A glutamate on an exposed strand marked the binding site of this target, a response regulator transcription factor from Lactobacillaceae. Beside it lay valines and an accessible stretch of backbone, and a neighbouring helix added more acidic side chains.

Target sequence: MKKVFQIMIVDDHPLIIDGLVHMFDTEADFEVVYTAEKSQDGLDFLAKNASIDLIIFDFRIPDMNGYDFAVQLGNLNYNGQAVLLTMVDDSSLLKKMNNIGISNIIFKSESMDKILSDIKEITYHNEAQFRSSISHNDNQFLTETEKIILTRISQGHHISLIALEMNMSSRSVKYRLTGIYSKLGALNRSQAIALAIKKQIIKL

Starting nanobody: QVQLQESGGGLVQPGGSLRLSCAASGTTFRENAMGWYRQAPGKERELVASIYADGRIYYAESVEGRFTISRDNVKNTLYLQMNSLKPEDTAMYYCRDRLTKSWGQGTQVTVSS

Structure prediction before any mutation:
């Protein structure tokens, strides 16, 4: 039996919700089962329903921002995927979210086709892995994939080449790099490489 | 233990109308996202229309303006009003409760001159 992934969407912009639902309505593998314009409504739904595979949420929601929402997902022991859908590439915001275990970030400025492609990558490659580190408790080691990506970056390889070699999109490589930086406590590429060499996680 | 039973299908001429019903039991019907799906011979099942607890309604482009989804939370019944029917609307129509992942047994709609 082919699995149909159940999705909840939390965003205070009705047109964003409408666009995402329309996008998923053409996809047999995905079903939107709940939409909410308030973070608390999403949390209340989750408290009653354990079968949500993917949550797509916005950072700027007036009743409870995306940071506090993500913390509450951990408090509910949510074990599915969580994806931040955000308007801007703000490095301080991205670092803040990564520190509590949100490494799946998609930009609203992308086309709907690209957003869908990124969600499929997140869902299919990570379906068995919920980031229990929303409370930030599992970042002590890089995975083998993460080590390979960081090693290639340290050798000067372009992200597009790494993506081709690893059979993934360039955006997926970028998101994995953000997670790598969070695990290492690094603010940028150069610091991540330096810390990884210092900790003997990679070698040159 | 969710049970969904469709009715109201049948044979109709092009341009005709039908109203499908889906009676639901064993569920908290009013809180669940519900949908109508259809499957034509040799094709995959496709979404026709969906309705959410907050009142949002979505239609497939091929039926927008011709079909109307609604629900009666007192009778726990989902409806699909189908107007201006075309031969391409011929299919088995299924009710789905998306939260419980439940399907009805389907009702046949045949549009033929």
């Amino acid at each position: 039996m082919k699995k149909v992934f159940q999705i909840m969407i939390v965003d205070d912009h009705p047109l964003i919700i409408d666009g995402l639902v329309h996008m998923f309505d053409t996809e047999a593998d995905f079903e939107v089962v709940y939409t909410a314009e308030k973070s608390q409504d999403g949390l209340d739904f989750l408290a009653k329903n354990a079968s949500i595979d993917l949550i797509i949420f916005d950072f700027r929601i007036p009743d409870m921002n995306g940071y506090d929402f993500a913390v509450q997902l951990g408090n509910l022991n949510y074990n599915g995927q969580a994806v931040l859908l955000t308007m801007v590439d703000d490095s301080s915001l991205l670092k803040k979210m990564n520190n509590i275990g949100i490494s799946n970030i998609i930009f609203k400025s992308e086309s709907m086709d690209k957003i869908l492609s990124d969600i499929k990558e997140i869902t299919y490659h990570n379906e068995a892995q919920f980031r229990s580190s929303i409370s930030h408790n599992d970042n002590q080691f890089l995975t083998e994939t993460e080590k390979i990506i960081l090693t290639r970056i340290s050798q000067g390889h372009h992200i597009s080449l790494i993506a081709l070699e690893m059979n993934m999109s360039s955006r997926s490589v970028k998101y994995r790099l953000t997670g790598i930086y969070s695990k290492l406590g690094a603010l940028n590429r150069s610091q991540a490489i330096a810390l990884a060499i210092k900790k003997q996680i990679i070698k040159l | 233990q969710v049970q969904l039973q469709e009715s109201g299908g049948g044979l109709v001429q092009p341009g005709g109308s039908l109203r499908l019903s889906c009676a639901a039991s064993g569920t908290t019907f009013r809180e669940n996202a519900m949908g109508w799906y259809r499957q034509a011979p040799g094709k995959e099942r496709e979404l026709v229309a969906s309705i959410y607890a907050d009142g949002r309604i979505y239609y497939a482009e091929s039926v927008e303006g011709r079909f109307t989804i609604s629900r009666d939370n007192v009778k726990n019944t989902l409806y699909l009003q189908m107007n201006s029917l075309k031969p391409e609307d011929t299919a088995m129509y299924y009710c789905r409760d998306r939260l419980t992942k439940s399907w009805g047994q389907g009702t046949q709609v045949t549009v033929s001159s």

All structures and binding effects described here were computed, and experiments would be needed to confirm them. Numbering is sequential along each chain and follows no antibody scheme.

In the starting model, the glutamate, target Glu31, met the nanobody's framework Tyr37 and its CDR3 residues Arg96 and Arg98. CDR2 reached across target Val32 and Thr35 to the helix carrying Asp18, Val21 and Asp25. This nanobody was the first working design.

Step 1 introduced p.Lys101Gln in CDR3, and the variant ranked far lower. The lysine had rested against target Gln6, whereas with glutamine no reliable pose emerged. The edit removed a positive charge from a binder facing an acidic site, but that modest contact did not explain so large a drop. The edit was set aside.

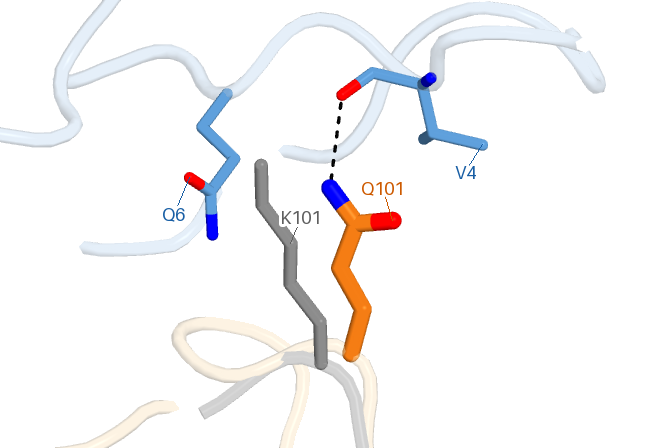
The p.Lys101Gln edit near target Val4 and Gln6, with the old side chain gray, the new one orange and target residues blue. Dashes in these pictures mark polar contacts in a single prediction; a bond that most other predictions lack is treated as absent in the text.

In step 2, p.Arg98Tyr in CDR3 gave a much poorer predicted binder. Arg98 had formed a salt bridge with target Asp25, lain against Glu31 and hydrogen-bonded to the Val32 backbone, while its own backbone bonded to Gln6. The variant could not be placed with confidence, plausibly because a neutral, rigid ring could not reproduce arginine's charge and flexible reach.

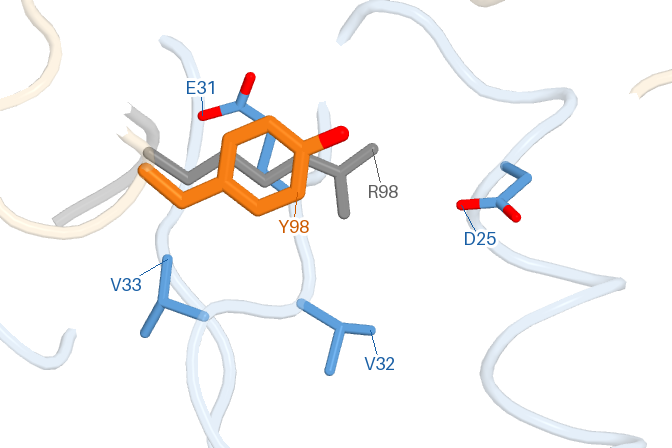
The p.Arg98Tyr edit, overlaid on the earlier pose, with target Asp25, Glu31, Val32 and Val33.

Step 3, p.Arg96Tyr in the same loop, scored far below the working design. Arg96 had pressed against target Glu31 and paired with its charge. Tyrosine offered a hydroxyl but no salt bridge, which may explain why the binding orientation became uncertain.

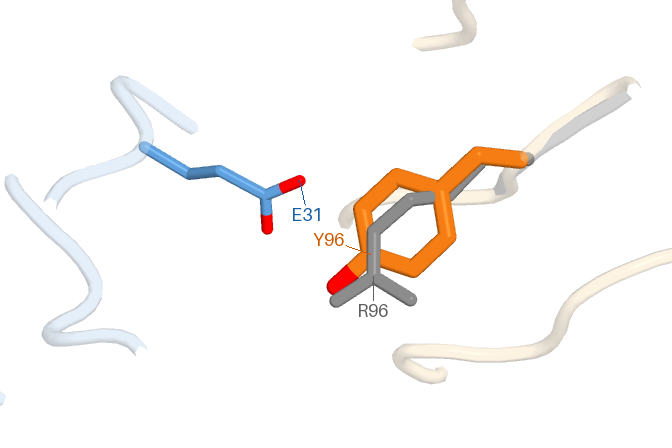
The p.Arg96Tyr edit, overlaid on the earlier pose, beside target Glu31.

Step 4 combined p.Tyr58Arg/p.Lys101Gln, and the modelled interface improved. In CDR2, Tyr58 had hydrogen-bonded to target Asp18 and touched Val21. Arg58 kept the Val21 contact but reached farther along the helix, lying against His22 with a hydrogen bond and forming a salt bridge with Asp25. Gln101 only grazed target Val4 and Gln6. Elsewhere, binder Arg98 gave up its bridge to Asp25, and binder Tyr52 lost its hydrogen bond to the target's Val32 backbone.

Since p.Lys101Gln alone had done badly, the comparison pointed to Arg58 as the helpful edit, probably because a long cation suited this acidic helix. Both edits entered the working design.

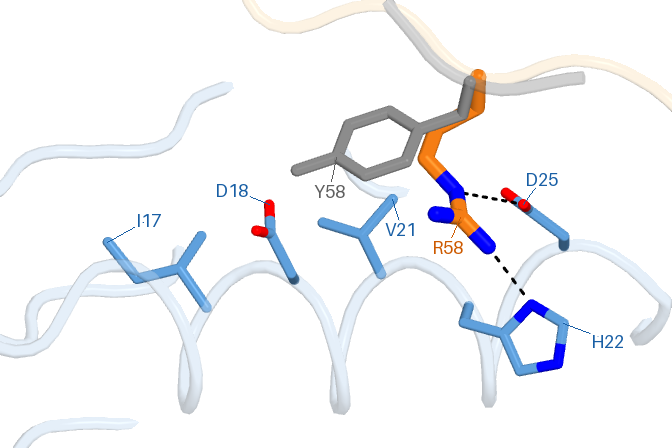
The p.Tyr58Arg edit with target Ile17, Asp18, Val21, His22 and Asp25.

With p.Arg56Ile/p.Arg58Asp in step 5, the nanobody was predicted to bind far worse. Arg56 in CDR2 had touched target Ile17 and formed salt bridges with Asp18 and Glu37. Isoleucine removed that charge, while aspartate at position 58 put an acid where arginine had paired with target Asp25. No dependable pose remained. Lost charge complementarity was a likely cause, although the effects of the two edits could not be separated.

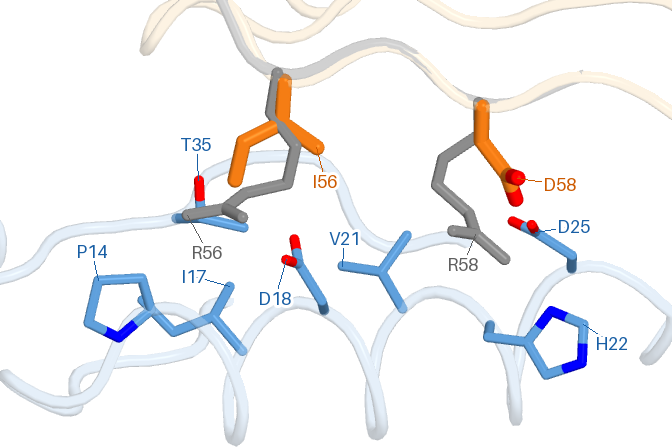
The p.Arg56Ile/p.Arg58Asp edits, overlaid on the earlier pose, with target residues including Ile17, Asp18, His22 and Asp25.

Step 6, p.Arg30Gly in CDR1, left the ranking essentially unchanged. Neither residue held a steady contact with the target, although binder Leu99 lost its contact with target Val33 in the variant. An arginine without a partner apparently contributed little. The working design kept Arg30.

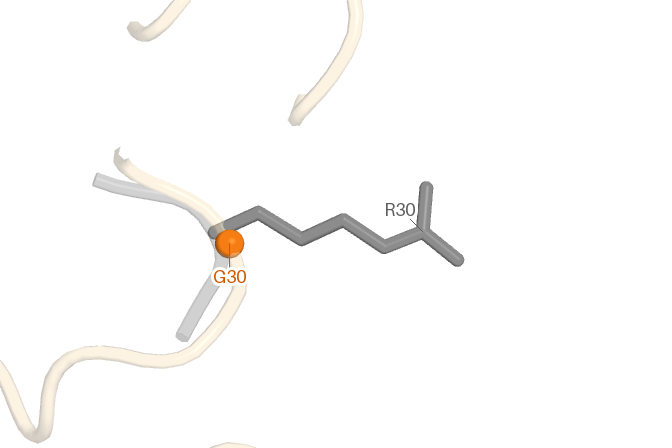
The p.Arg30Gly edit, with no target residue near enough to be drawn.

Step 7 made p.Asp54Glu in CDR2, and this variant ranked higher. Aspartate had hydrogen-bonded to target Thr35, and glutamate preserved the bond while also settling against the threonine. With the charge unchanged, the extra methylene probably supplied the reach for a closer fit. Glu54 was carried forward.

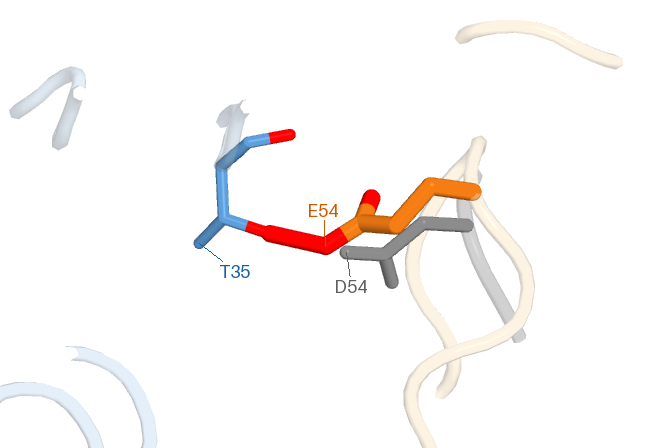
The p.Asp54Glu edit beside target Thr35.

In step 8, p.Tyr52Lys/p.Leu99Asp caused the modelled interface to deteriorate sharply. Tyr52 in CDR2 had covered target Val21, Val32 and Thr35. Leu99 in CDR3 had nestled among target Val33, Phe45 and Asn49, with its backbone bonded to Gln6. Both edits put charges against largely nonpolar surfaces, where shedding water is costly, and either or both could have left the variant without a convincing pose.

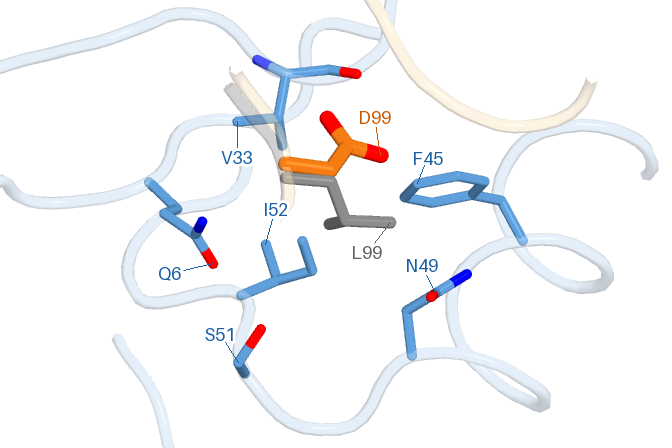
The p.Leu99Asp edit, overlaid on the earlier pose, with target residues including Gln6, Val33, Phe45 and Asn49.

Step 9 tested p.Ala33Met/p.Leu99Tyr, which scored far below the working design. Ala33 in CDR1 and Leu99 had both touched target Val33, and with the larger replacements the complex could not be modelled confidently. Crowding around that valine was a reasonable inference, but neither edit was tested alone.

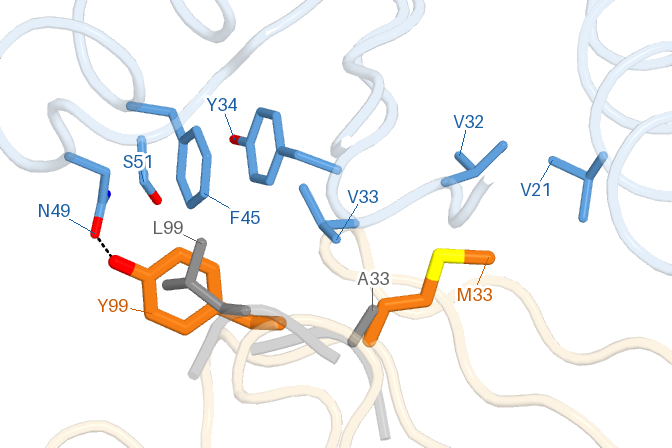
The p.Ala33Met/p.Leu99Tyr edits with target residues including Val33, Tyr34, Phe45 and Asn49.

Step 10 introduced p.Phe29Val in CDR1 and yielded a better predicted binder. Neither phenylalanine nor valine touched the target consistently, so the contacts did not explain the gain. The smaller side chain might have altered how the loop sat. Val29 joined the working design.

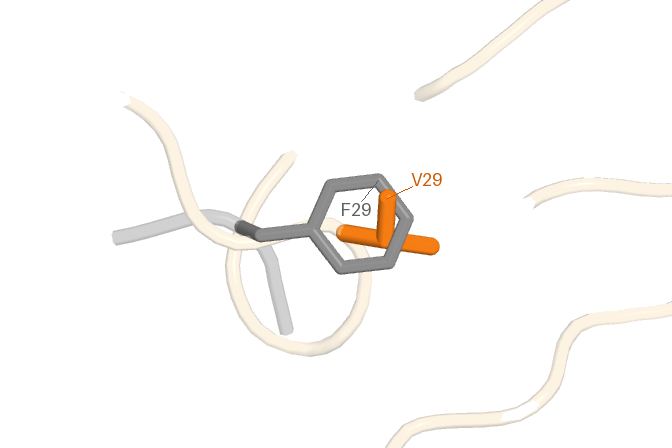
The p.Phe29Val edit, with no target residue close enough to show.

In step 11, p.Ala33Pro/p.Leu99Pro ranked far lower. The original residues had flanked target Val33, and the Leu99 backbone had hydrogen-bonded to target Gln6. The variant had no well-defined pose. Proline lacks an amide hydrogen and restricts the backbone, so it could have disrupted that bond or the local shape at either position.

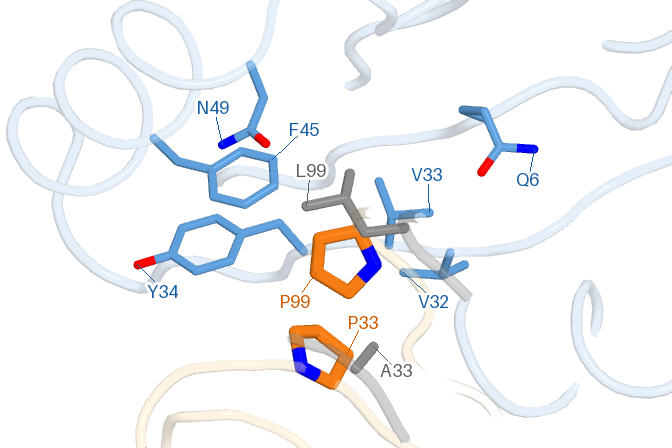
The p.Ala33Pro/p.Leu99Pro edits with target residues including Gln6, Val33 and Phe45.

Step 12 made the single edit p.Ala33Ser, and the nanobody was predicted to bind much worse. Serine still touched target Val33, but binder Tyr52 lost contact with target Thr35, and binder Arg98 lost its hydrogen bond to the target's Val32 backbone. A hydroxyl beside a nonpolar valine may have been poorly accommodated, shifting neighbouring contacts even though the edited residue kept its own.

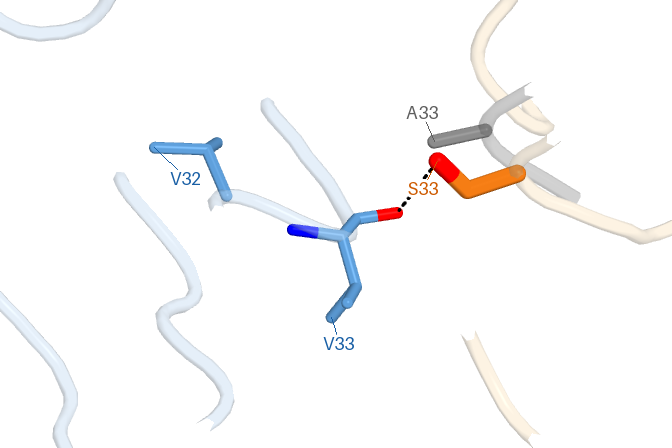
The p.Ala33Ser edit beside target Val32 and Val33.

Step 13, p.Arg96Gln, produced a far poorer predicted binder. Glutamine could still donate hydrogen bonds, but it could not replace the salt bridge to target Glu31, and no trustworthy pose was found. Polarity alone seemed insufficient here.

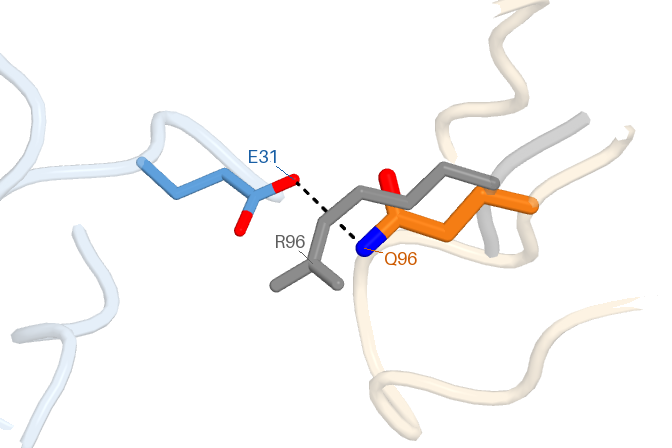
The p.Arg96Gln edit beside target Glu31.

With p.Arg96Lys/p.Arg98Leu in step 14, the modelled interface deteriorated severely. In the working design both arginines now formed salt bridges with target Glu31, and Arg98 also bonded to the Val32 backbone. Lysine retained a charge but lacked arginine's broad hydrogen-bonding group, while leucine offered neither. The variant's placement was uncertain, and the paired edits left open whether lysine alone could have served at position 96.

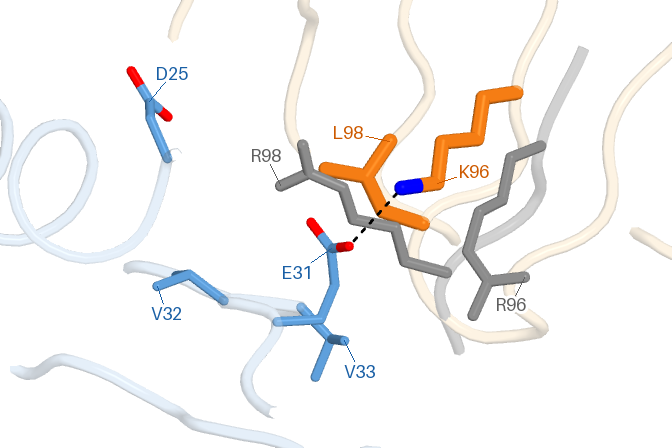
The p.Arg96Lys/p.Arg98Leu edits with target Asp25, Glu31, Val32 and Val33.

Step 15 tried p.Arg96Pro, which scored far below the working design. Like tyrosine and glutamine, proline removed the charge facing target Glu31 and left no reliable pose. It may also have strained the base of CDR3, but the missing salt bridge was the feature common to these single edits.

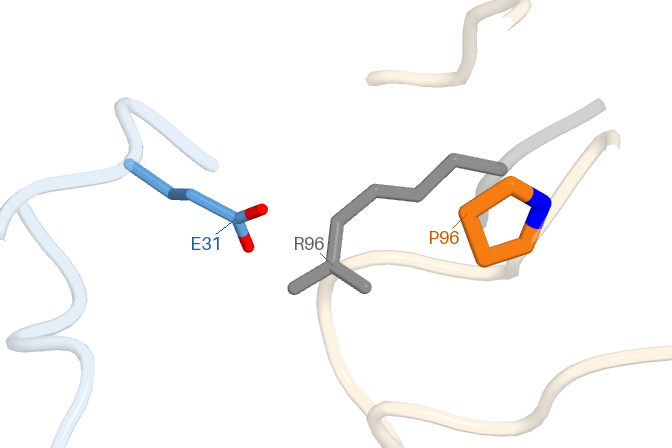
The p.Arg96Pro edit beside target Glu31.

The best design overall was the working design from step 10, carrying p.Phe29Val/p.Asp54Glu/p.Tyr58Arg/p.Lys101Gln. It ranked far higher than the starting nanobody, and its interface was predicted with moderate confidence. In that model, binder Ala53 also touched target Tyr34, and binder Gln101 hydrogen-bonded to the backbone of target Val4.

Final sequence: QVQLQESGGGLVQPGGSLRLSCAASGTTVRENAMGWYRQAPGKERELVASIYAEGRIRYAESVEGRFTISRDNVKNTLYLQMNSLKPEDTAMYYCRDRLTQSWGQGTQVTVSS

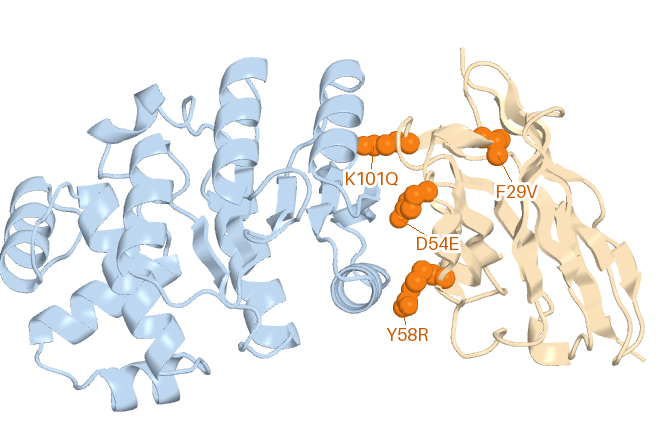
The whole final complex, with the target pale blue, the binder pale orange and the side chains that differ from the start shown as orange spheres.

Against this target, the predictions favoured arginines placed opposite its acids: binder positions 96 and 98 at Glu31, position 58 at Asp25, and position 56 at Asp18 and Glu37. They also favoured glutamate at position 54 to reach target Thr35, small nonpolar alanine at 33 against Val33, and, for reasons the contacts did not reveal, valine at 29. Binder Tyr52 and Leu99 covered the target's nonpolar patches, although the evidence for them, as for Arg56, came only from paired edits. The changes to avoid were neutralising or reversing the interface arginines, putting charge on the nonpolar patches, and adding bulk, a hydroxyl or proline around target Val33.